Student: What does this minibinder cover on its target, an NADH dehydrogenase from Bacillota, or possibly one domain of it?

Target sequence: MLVITVCVGSSCHLRGSYQVIERLEELIKLYQLENKVELKASFCMENCSSGITIRIGEGGPITVFDLTELKKLFVDQVLPQIGGR

Starting binder: SRARIVAIARRLRDEARRAFPNEPGFTAELTVSPGGIEVIFSFRAGKNSPNFLRRLFDLIERYMPLIEAAQ

The two are predicted to dock like this:
Amino acid sequence: MLVITVCVGSSCHLRGSYQVIERLEELIKLYQLENKVELKASFCMENCSSGITIRIGEGGPITVFDLTELKKLFVDQVLPQIGGR
Amino acid sequence: SRARIVAIARRLRDEARRAFPNEPGFTAELTVSPGGIEVIFSFRAGKNSPNFLRRLFDLIERYMPLIEAAQ
């Protein structure tokens, strides 16, 4: 089970992180990974980052600047961690 | 204050647990550490009921003014 964590951040980023999660759900469905991926939303109440970030598994934070980049990021960084097995 | 933020975060966690008792795989957990205070919501992508994500984010949004006031 691969875990993808979306950092919700501050009130200014709430709409953006909602959209990121929606897009990730669409991509998970598109690649039929519903039983292989778990999503987490982390609401940080102190020292929130200045943007919307995600973590894929145990990897470091990745800043999402544009929703259109999520498919490429998913193909490049999520699918390889699922593997062909 | 930190203590007040923790109390509010606990309320959010508990309300989320009560709000989504039938969502498969849903959990809400509070983490308190020197590095920060987080409420972490876990859920199964693509298996949740319609409007689950909107309802979850509506709940989070209701707590944001409380968190801001407690800082």
């Amino acid at each position: 089970m691969l875990v993808i964590t979306v950092c919700v951040g501050s009130s200014c980023h709430l709409r953006g992180s909602y959209q990121v999660i929606e897009r990730l759900e669409e991509l998970i469905k598109l690649y039929q990974l519903e039983n292989k991926v778990e999503l987490k939303a982390s609401f940080c109440m102190e020292n929130c980052s200045s943007g919307i970030t995600i973590r894929i598994g145990e990897g470091g934070p990745i800043t999402v600047f544009d929703l259109t980049e999520l498919k490429k990021l998913f193909v490049d960084q999520v699918l390889p961690q699922i593997g062909g097995r | 204050s930190r203590a007040r933020i923790v109390a509010i975060a606990r309320r959010l966690r508990d309300e989320a647990r009560r709000a989504f008792p039938n969502e498969p795989g849903f959990t809400a957990e509070l983490t308190v550490s020197p590095g920060g205070i987080e409420v972490i919501f876990s859920f199964r992508a693509g298996k949740n009921s319609p409007n689950f994500l909107r309802r979850l984010f509506d709940l989070i949004e209701r707590y944001m003014p409380l968190i801001e006031a407690a800082q």

Tutor: It covers a strand, the neighbouring helix and nearby loops. The binder's second strand pairs with the target's backbone from Leu39 to Met45. Its second helix lies over target Leu14, Tyr18 and Ile21, while its first reaches target Phe43, Met45 and Glu46. Every verdict on binding, like every structure here, comes from prediction rather than measurement.

Student: Each variant is built from, and compared with, the best design so far, the incumbent. What does I40V do to the starting binder? Its strand residue Ile40 rests against target Lys40 and Ser42.

Tutor: It is predicted to be harmless. Valine touches the same residues and keeps the branched shape that suits a strand, so the missing carbon seems dispensable. A tie leaves the incumbent in place.

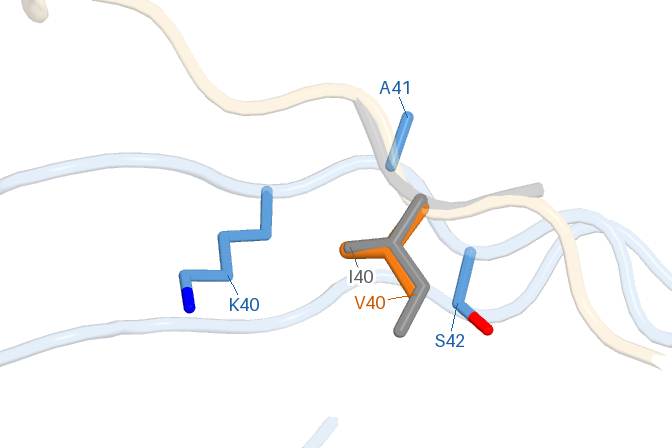
I40V beside target Lys40, Ala41 and Ser42, with the old side chain gray, the new one orange and the target's residues blue. In every panel, a dashed line is a polar contact in that particular model; the discussion ignores those that don't recur across predictions.

Student: And E61L? Binder Glu61, in the second helix, touches target Leu14.

Tutor: Predicted affinity is about the same. Leucine also meets Leu14, but making that contact more hydrophobic brings no evident benefit.

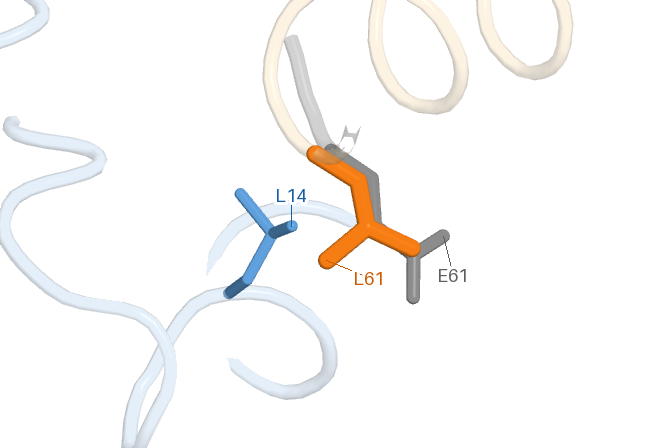
E61L next to target Leu14.

Student: What about S42T+R54E? Binder Ser42 lies on the strand against target Lys40, and binder Arg54 on the second helix against target Tyr18.

Tutor: The pair is predicted to be harmful. Threonine keeps Lys40 and adds target Glu38, while the new glutamate only grazes Tyr18. Less cover on that ring, or the reversed charge, may be responsible, though neither substitution is isolated.

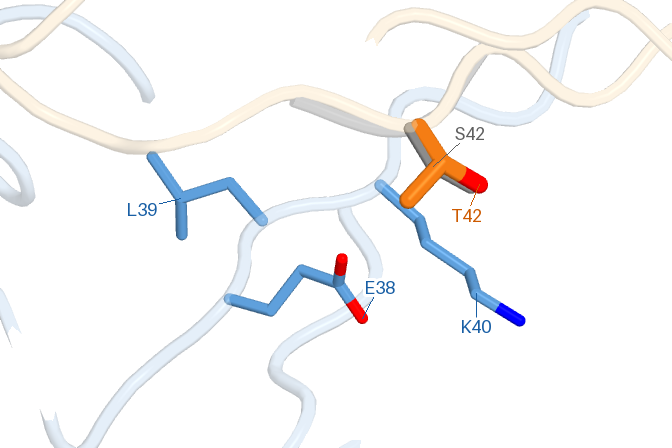
S42T with target Glu38, Leu39 and Lys40.

Student: How does F41D+R54S fare? Binder Phe41 makes a backbone hydrogen bond to target Ala41, and Arg54 again starts against target Tyr18.

Tutor: Predicted affinity is lower. The backbone bond survives and serine still touches Tyr18, so the contacts don't explain it. Aspartate is a poor strand former, and may also remove hydrophobic support from the binder's fold.

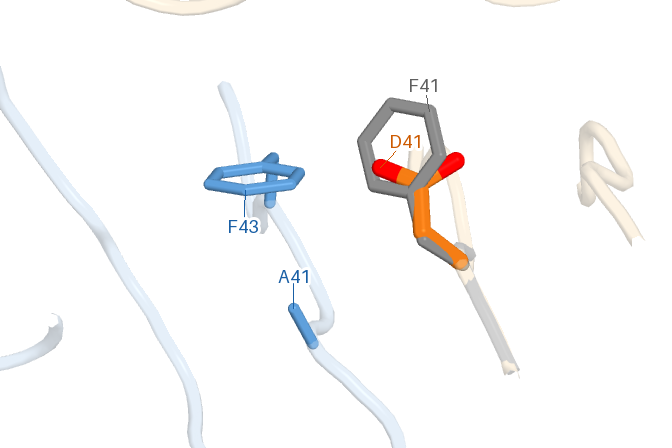
F41D near target Ala41 and Phe43.

Student: In the loop after the strand, binder Ala45 touches target Ile28 and Leu39. What happens with A45I?

Tutor: Predicted affinity hardly moves. Isoleucine keeps those partners and reaches target Glu25, Lys29 and Glu34, but binder Lys47 loses its hydrogen bond to target Asn35. The gains and the loss may cancel.

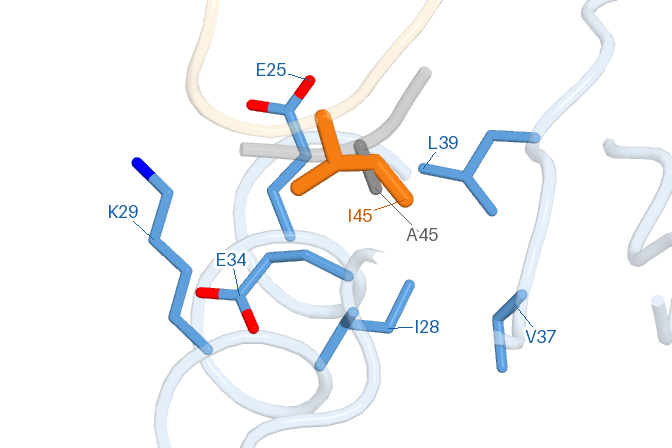
A45I among target Glu25, Ile28, Lys29, Glu34 and Leu39.

Student: What of F41W+E61Q, changing the phenylalanine paired with target Ala41 and the glutamate against target Leu14?

Tutor: That variant is predicted to be very harmful. Tryptophan keeps the backbone bond and now presses against Ala41, while glutamine retains Leu14, which binder Ile60 also reaches. Those contacts don't account for the drop. The larger ring may fit poorly, but both substitutions could contribute.

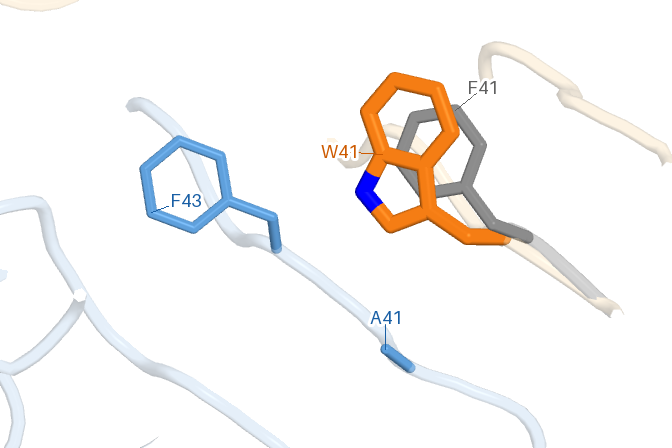
F41W beside target Ala41 and Phe43.

Student: Binder Phe57, on the second helix, sits among target Val8, Leu14, Ser17, Tyr18 and Ile21. What does F57H do?

Tutor: It lowers predicted affinity. Histidine holds only Leu14 and Tyr18, although binder Leu53 picks up target Glu25 and binder Ile60 picks up Leu14. A smaller, more polar ring probably fills this largely hydrophobic patch less well.

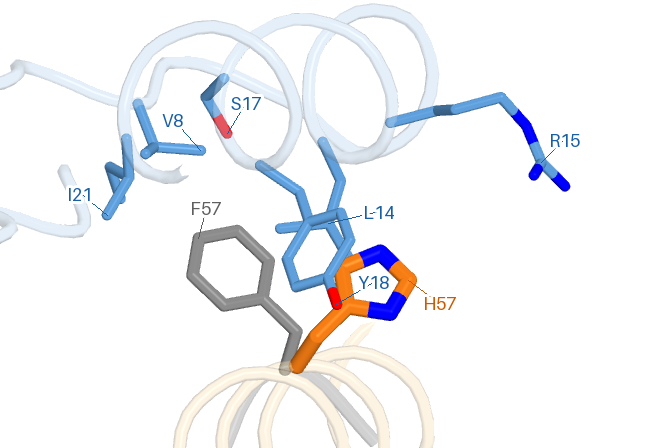
F57H with target Val8, Leu14, Ser17, Tyr18 and Ile21.

Student: And F41D alone, at the strand position bonded to target Ala41?

Tutor: Predicted affinity is far lower. That bond persists, but binder Glu38 loses its hydrogen bond to target Ser42, binder Val39 leaves target Met45, and binder Met64 leaves target Leu14. Such scattered losses suggest that Phe41 holds the strand and helix in position. Why the drop is milder alongside R54S is unclear.

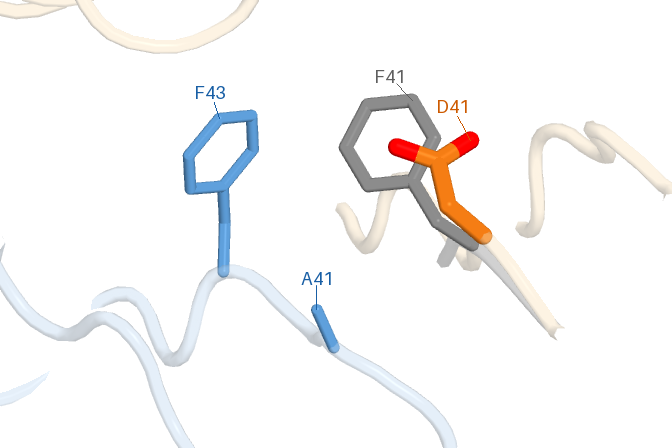
F41D opposite target Ala41 and Phe43.

Student: How about L53F? Binder Leu53, in the second helix, meets target Tyr18, Ile21 and Glu22.

Tutor: It is predicted to be harmful. Phenylalanine trades Glu22 for target Glu25, which also bonds to the backbone of binder Gly46, and binder Phe43 gains target Lys40. No clear cause emerges, though the rigid ring may sit awkwardly between the helices.

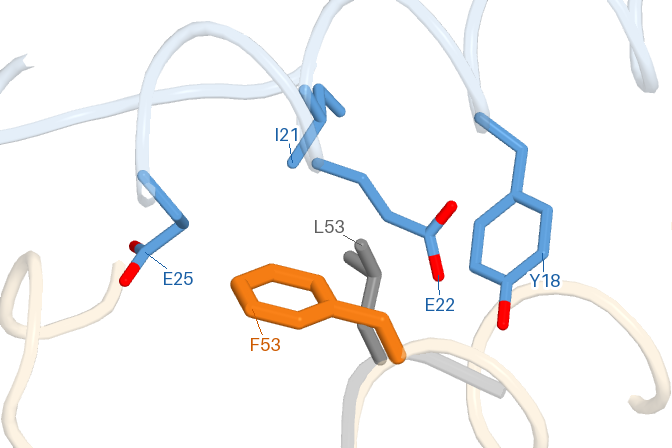
L53F against target Tyr18, Ile21, Glu22 and Glu25.

Student: What happens with A45P, at the loop alanine touching target Ile28 and Leu39?

Tutor: This substitution is predicted to be helpful, and the variant becomes the incumbent. Proline keeps both contacts and adds target Val37. Its compact ring suits that hydrophobic spot, and its restricted backbone may steady the end of the strand.

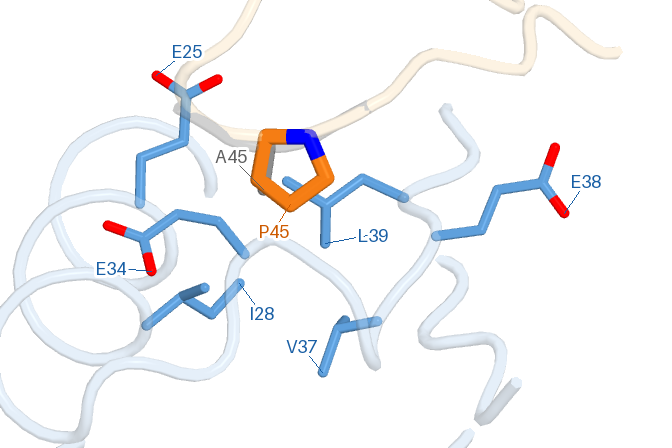
A45P beside target Ile28, Val37 and Leu39.

Student: From there, what does L12V+P45K do? Binder Leu12, in the first helix, touches target Phe43, and Pro45 has target Ile28, Val37 and Leu39.

Tutor: Together they are predicted to be harmless, so Pro45 stays. Lysine touches target Glu25 instead, while valine keeps target Phe43 and adds Met45. Among other shifts, binder Glu38 gains a salt bridge to target Arg55, and binder Phe43 loses its backbone bond to target Leu39. These changes may offset each other, so proline is not the only workable residue here.

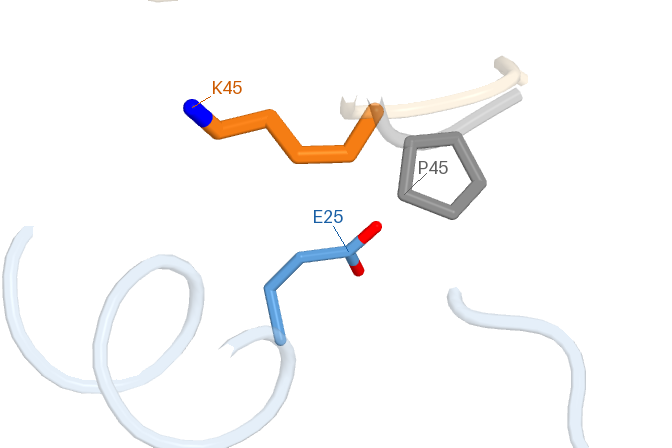
P45K near target Glu25, with the old binder laid onto the new pose.

Student: And F57L? In the incumbent, Phe57 contacts target Leu14, Ser17, Tyr18 and Ile21.

Tutor: Predicted affinity is lower. Leucine, like histidine, reaches only Leu14 and Tyr18. Being hydrophobic is apparently insufficient, and the patch seems to need phenylalanine's size and shape.

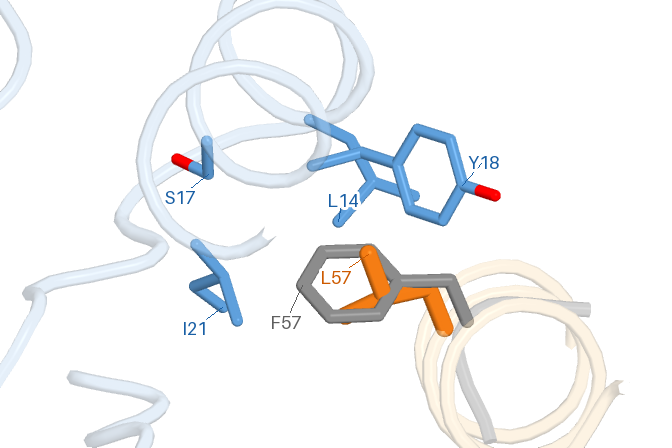
F57L among target Leu14, Ser17, Tyr18 and Ile21.

Student: What about F41W+M64T? Binder Phe41 bonds to and rests on target Ala41, while Met64, in the second helix, spans target Ser10, Ser11, Leu14 and Phe43.

Tutor: The combination is predicted to be very harmful. Tryptophan keeps Ala41, but threonine retains only Ser11. Binder Leu12 also loses target Phe43, and binder Phe57 loses target Ser17. Threonine is probably too short to replace methionine, yet F41W appears in the earlier steep drop too, so the blame can't be assigned.

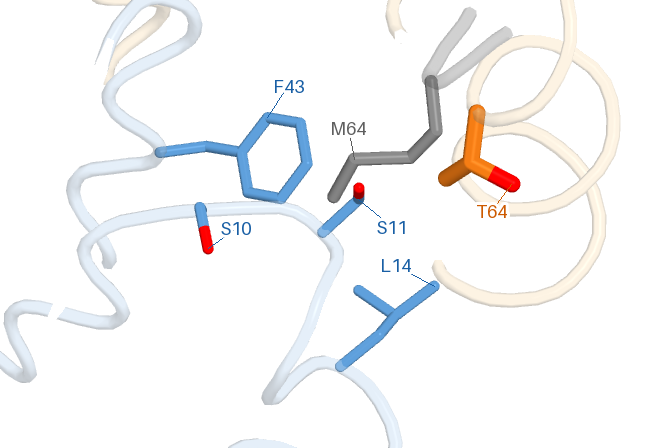
M64T with target Ser10, Ser11, Leu14 and Phe43.

Student: How does I40V fare on this incumbent, where binder Ile40 touches just target Lys40?

Tutor: Again, predicted affinity is essentially unchanged. Valine meets target Lys40 and Ser42, while binder Met64 slips off target Ser10. Either branched residue seems adequate, and Ile40 stays.

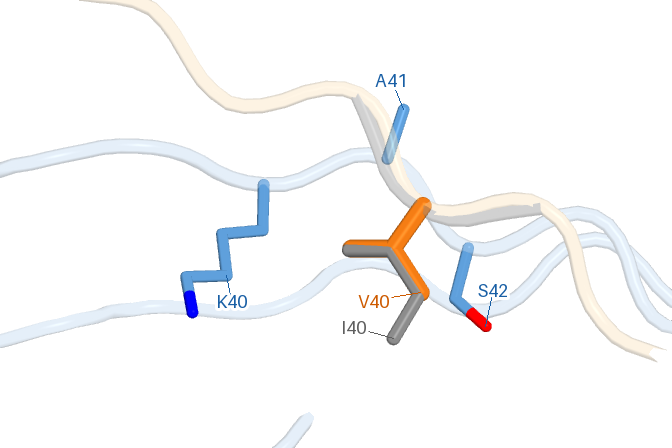
I40V across from target Lys40, Ala41 and Ser42.

Student: Binder Val39 pairs its backbone with target Phe43 and leans on target Met45. What does V39Y do?

Tutor: Predicted affinity is much lower. Tyrosine keeps those interactions and adds packing against target Phe43, but the binder's first helix gives ground: Ile5 and Ala9 lose Met45, and Arg2 no longer rests against target Glu46. The bulky ring probably wedges that helix away, outweighing contacts gained elsewhere.

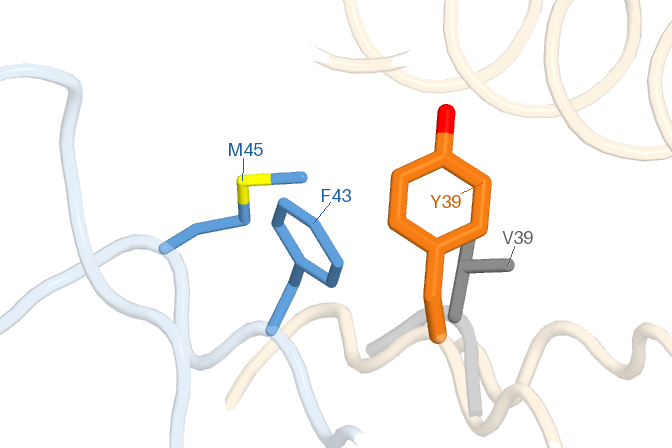
V39Y beside target Phe43 and Met45.

Student: And I5W+F41G? Binder Ile5 touches target Met45 from the first helix, and Phe41 sits against target Ala41.

Tutor: This pair is predicted to be very harmful. Tryptophan still meets Met45, and glycine keeps the backbone bond to Ala41 without the packing. Binder Arg2 loses its salt bridge to target Glu46, and binder Ala9 loses Met45. Glycine may loosen the strand, tryptophan may displace the helix, or both.

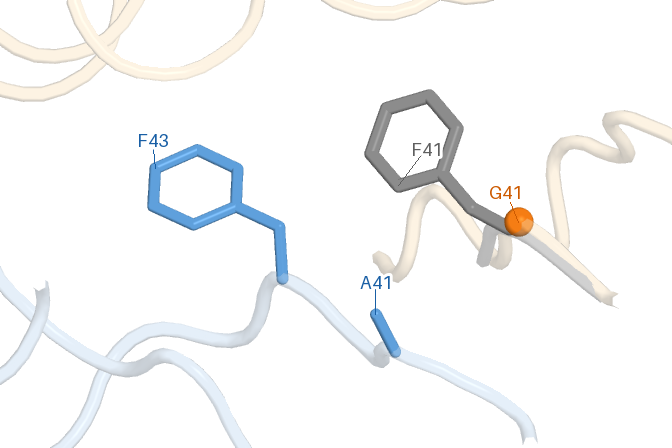
F41G near target Ala41 and Phe43.

Student: What of F43W+R54P? The binder's own Phe43, on the strand, touches target Ile21 and Leu39 and bonds to the latter's backbone. Arg54 lies against target Tyr18.

Tutor: Predicted affinity is higher, and both substitutions join Pro45 in the incumbent. Tryptophan keeps the old interactions, adds target Lys40 and Ala41, and hydrogen bonds to target Glu25. Proline retains Tyr18, and binder Arg44 gains target Met1. The indole plausibly suits this site by offering a broad nonpolar face and an NH for the carboxylate, but its effect is not separated from proline's.

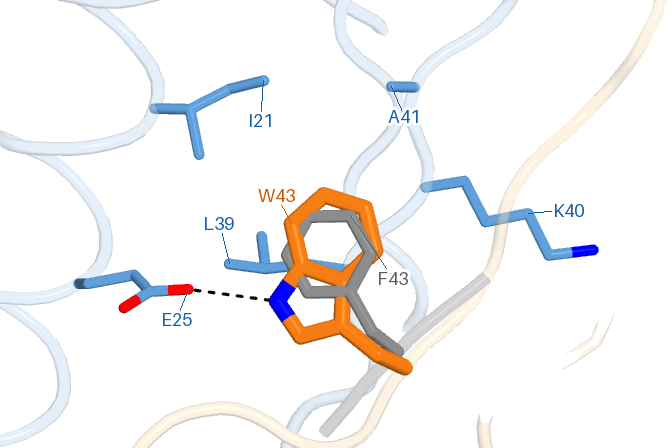
F43W among target Ile21, Glu25, Leu39, Lys40 and Ala41.

Student: What happens with W43R, replacing the tryptophan that lies between target Ile21 and Leu39 and bonds to Glu25?

Tutor: Predicted affinity is far lower. Arginine forms a salt bridge with Glu25 but gives up the packing and the backbone bond to Leu39, and binder Pro45 loses target Ile28 and Val37. Pairing charges apparently cannot replace an aromatic ring here.

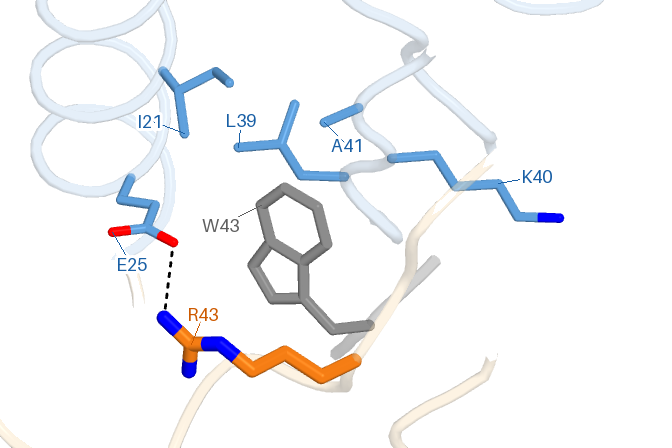
W43R with target Ile21, Glu25, Leu39, Lys40 and Ala41.

Student: Which design comes out best overall?

Tutor: The one carrying F43W+A45P+R54P. Its predicted affinity is far higher than the starting binder's, and its interface is modelled with confidence.

Final binder: SRARIVAIARRLRDEARRAFPNEPGFTAELTVSPGGIEVIFSWRPGKNSPNFLPRLFDLIERYMPLIEAAQ

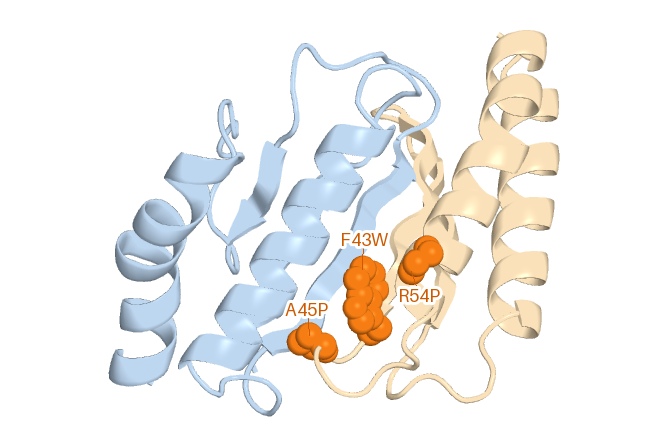
The final complex, with the target pale blue, the binder pale orange and the side chains that differ from the start as orange spheres.

Student: So what does this target want from a binder?

Tutor: The predictions favor a strand paired with the target's backbone through binder positions 37, 39, 41 and 43, with a small valine at 39 and phenylalanine at 41. They favor an aromatic at 43, with tryptophan reaching target Glu25 in the best design, accompanied by Pro54. Proline suits position 45, beside target Ile28, Val37 and Leu39. On the binder's second helix, they favor Leu53, Phe57 and probably the long Met64, while the first helix should stay close to target Met45 and Glu46. Binder positions 40 and 61 tolerate valine and leucine respectively.

They argue against aspartate at 41, bulky rings at 39 or 53, smaller side chains at 57 and arginine at 43. Tryptophan and glycine at 41 are also suspect, though seen only in pairs. Extra contacts alone are a poor guide, since several variants gain them with no rise in predicted affinity.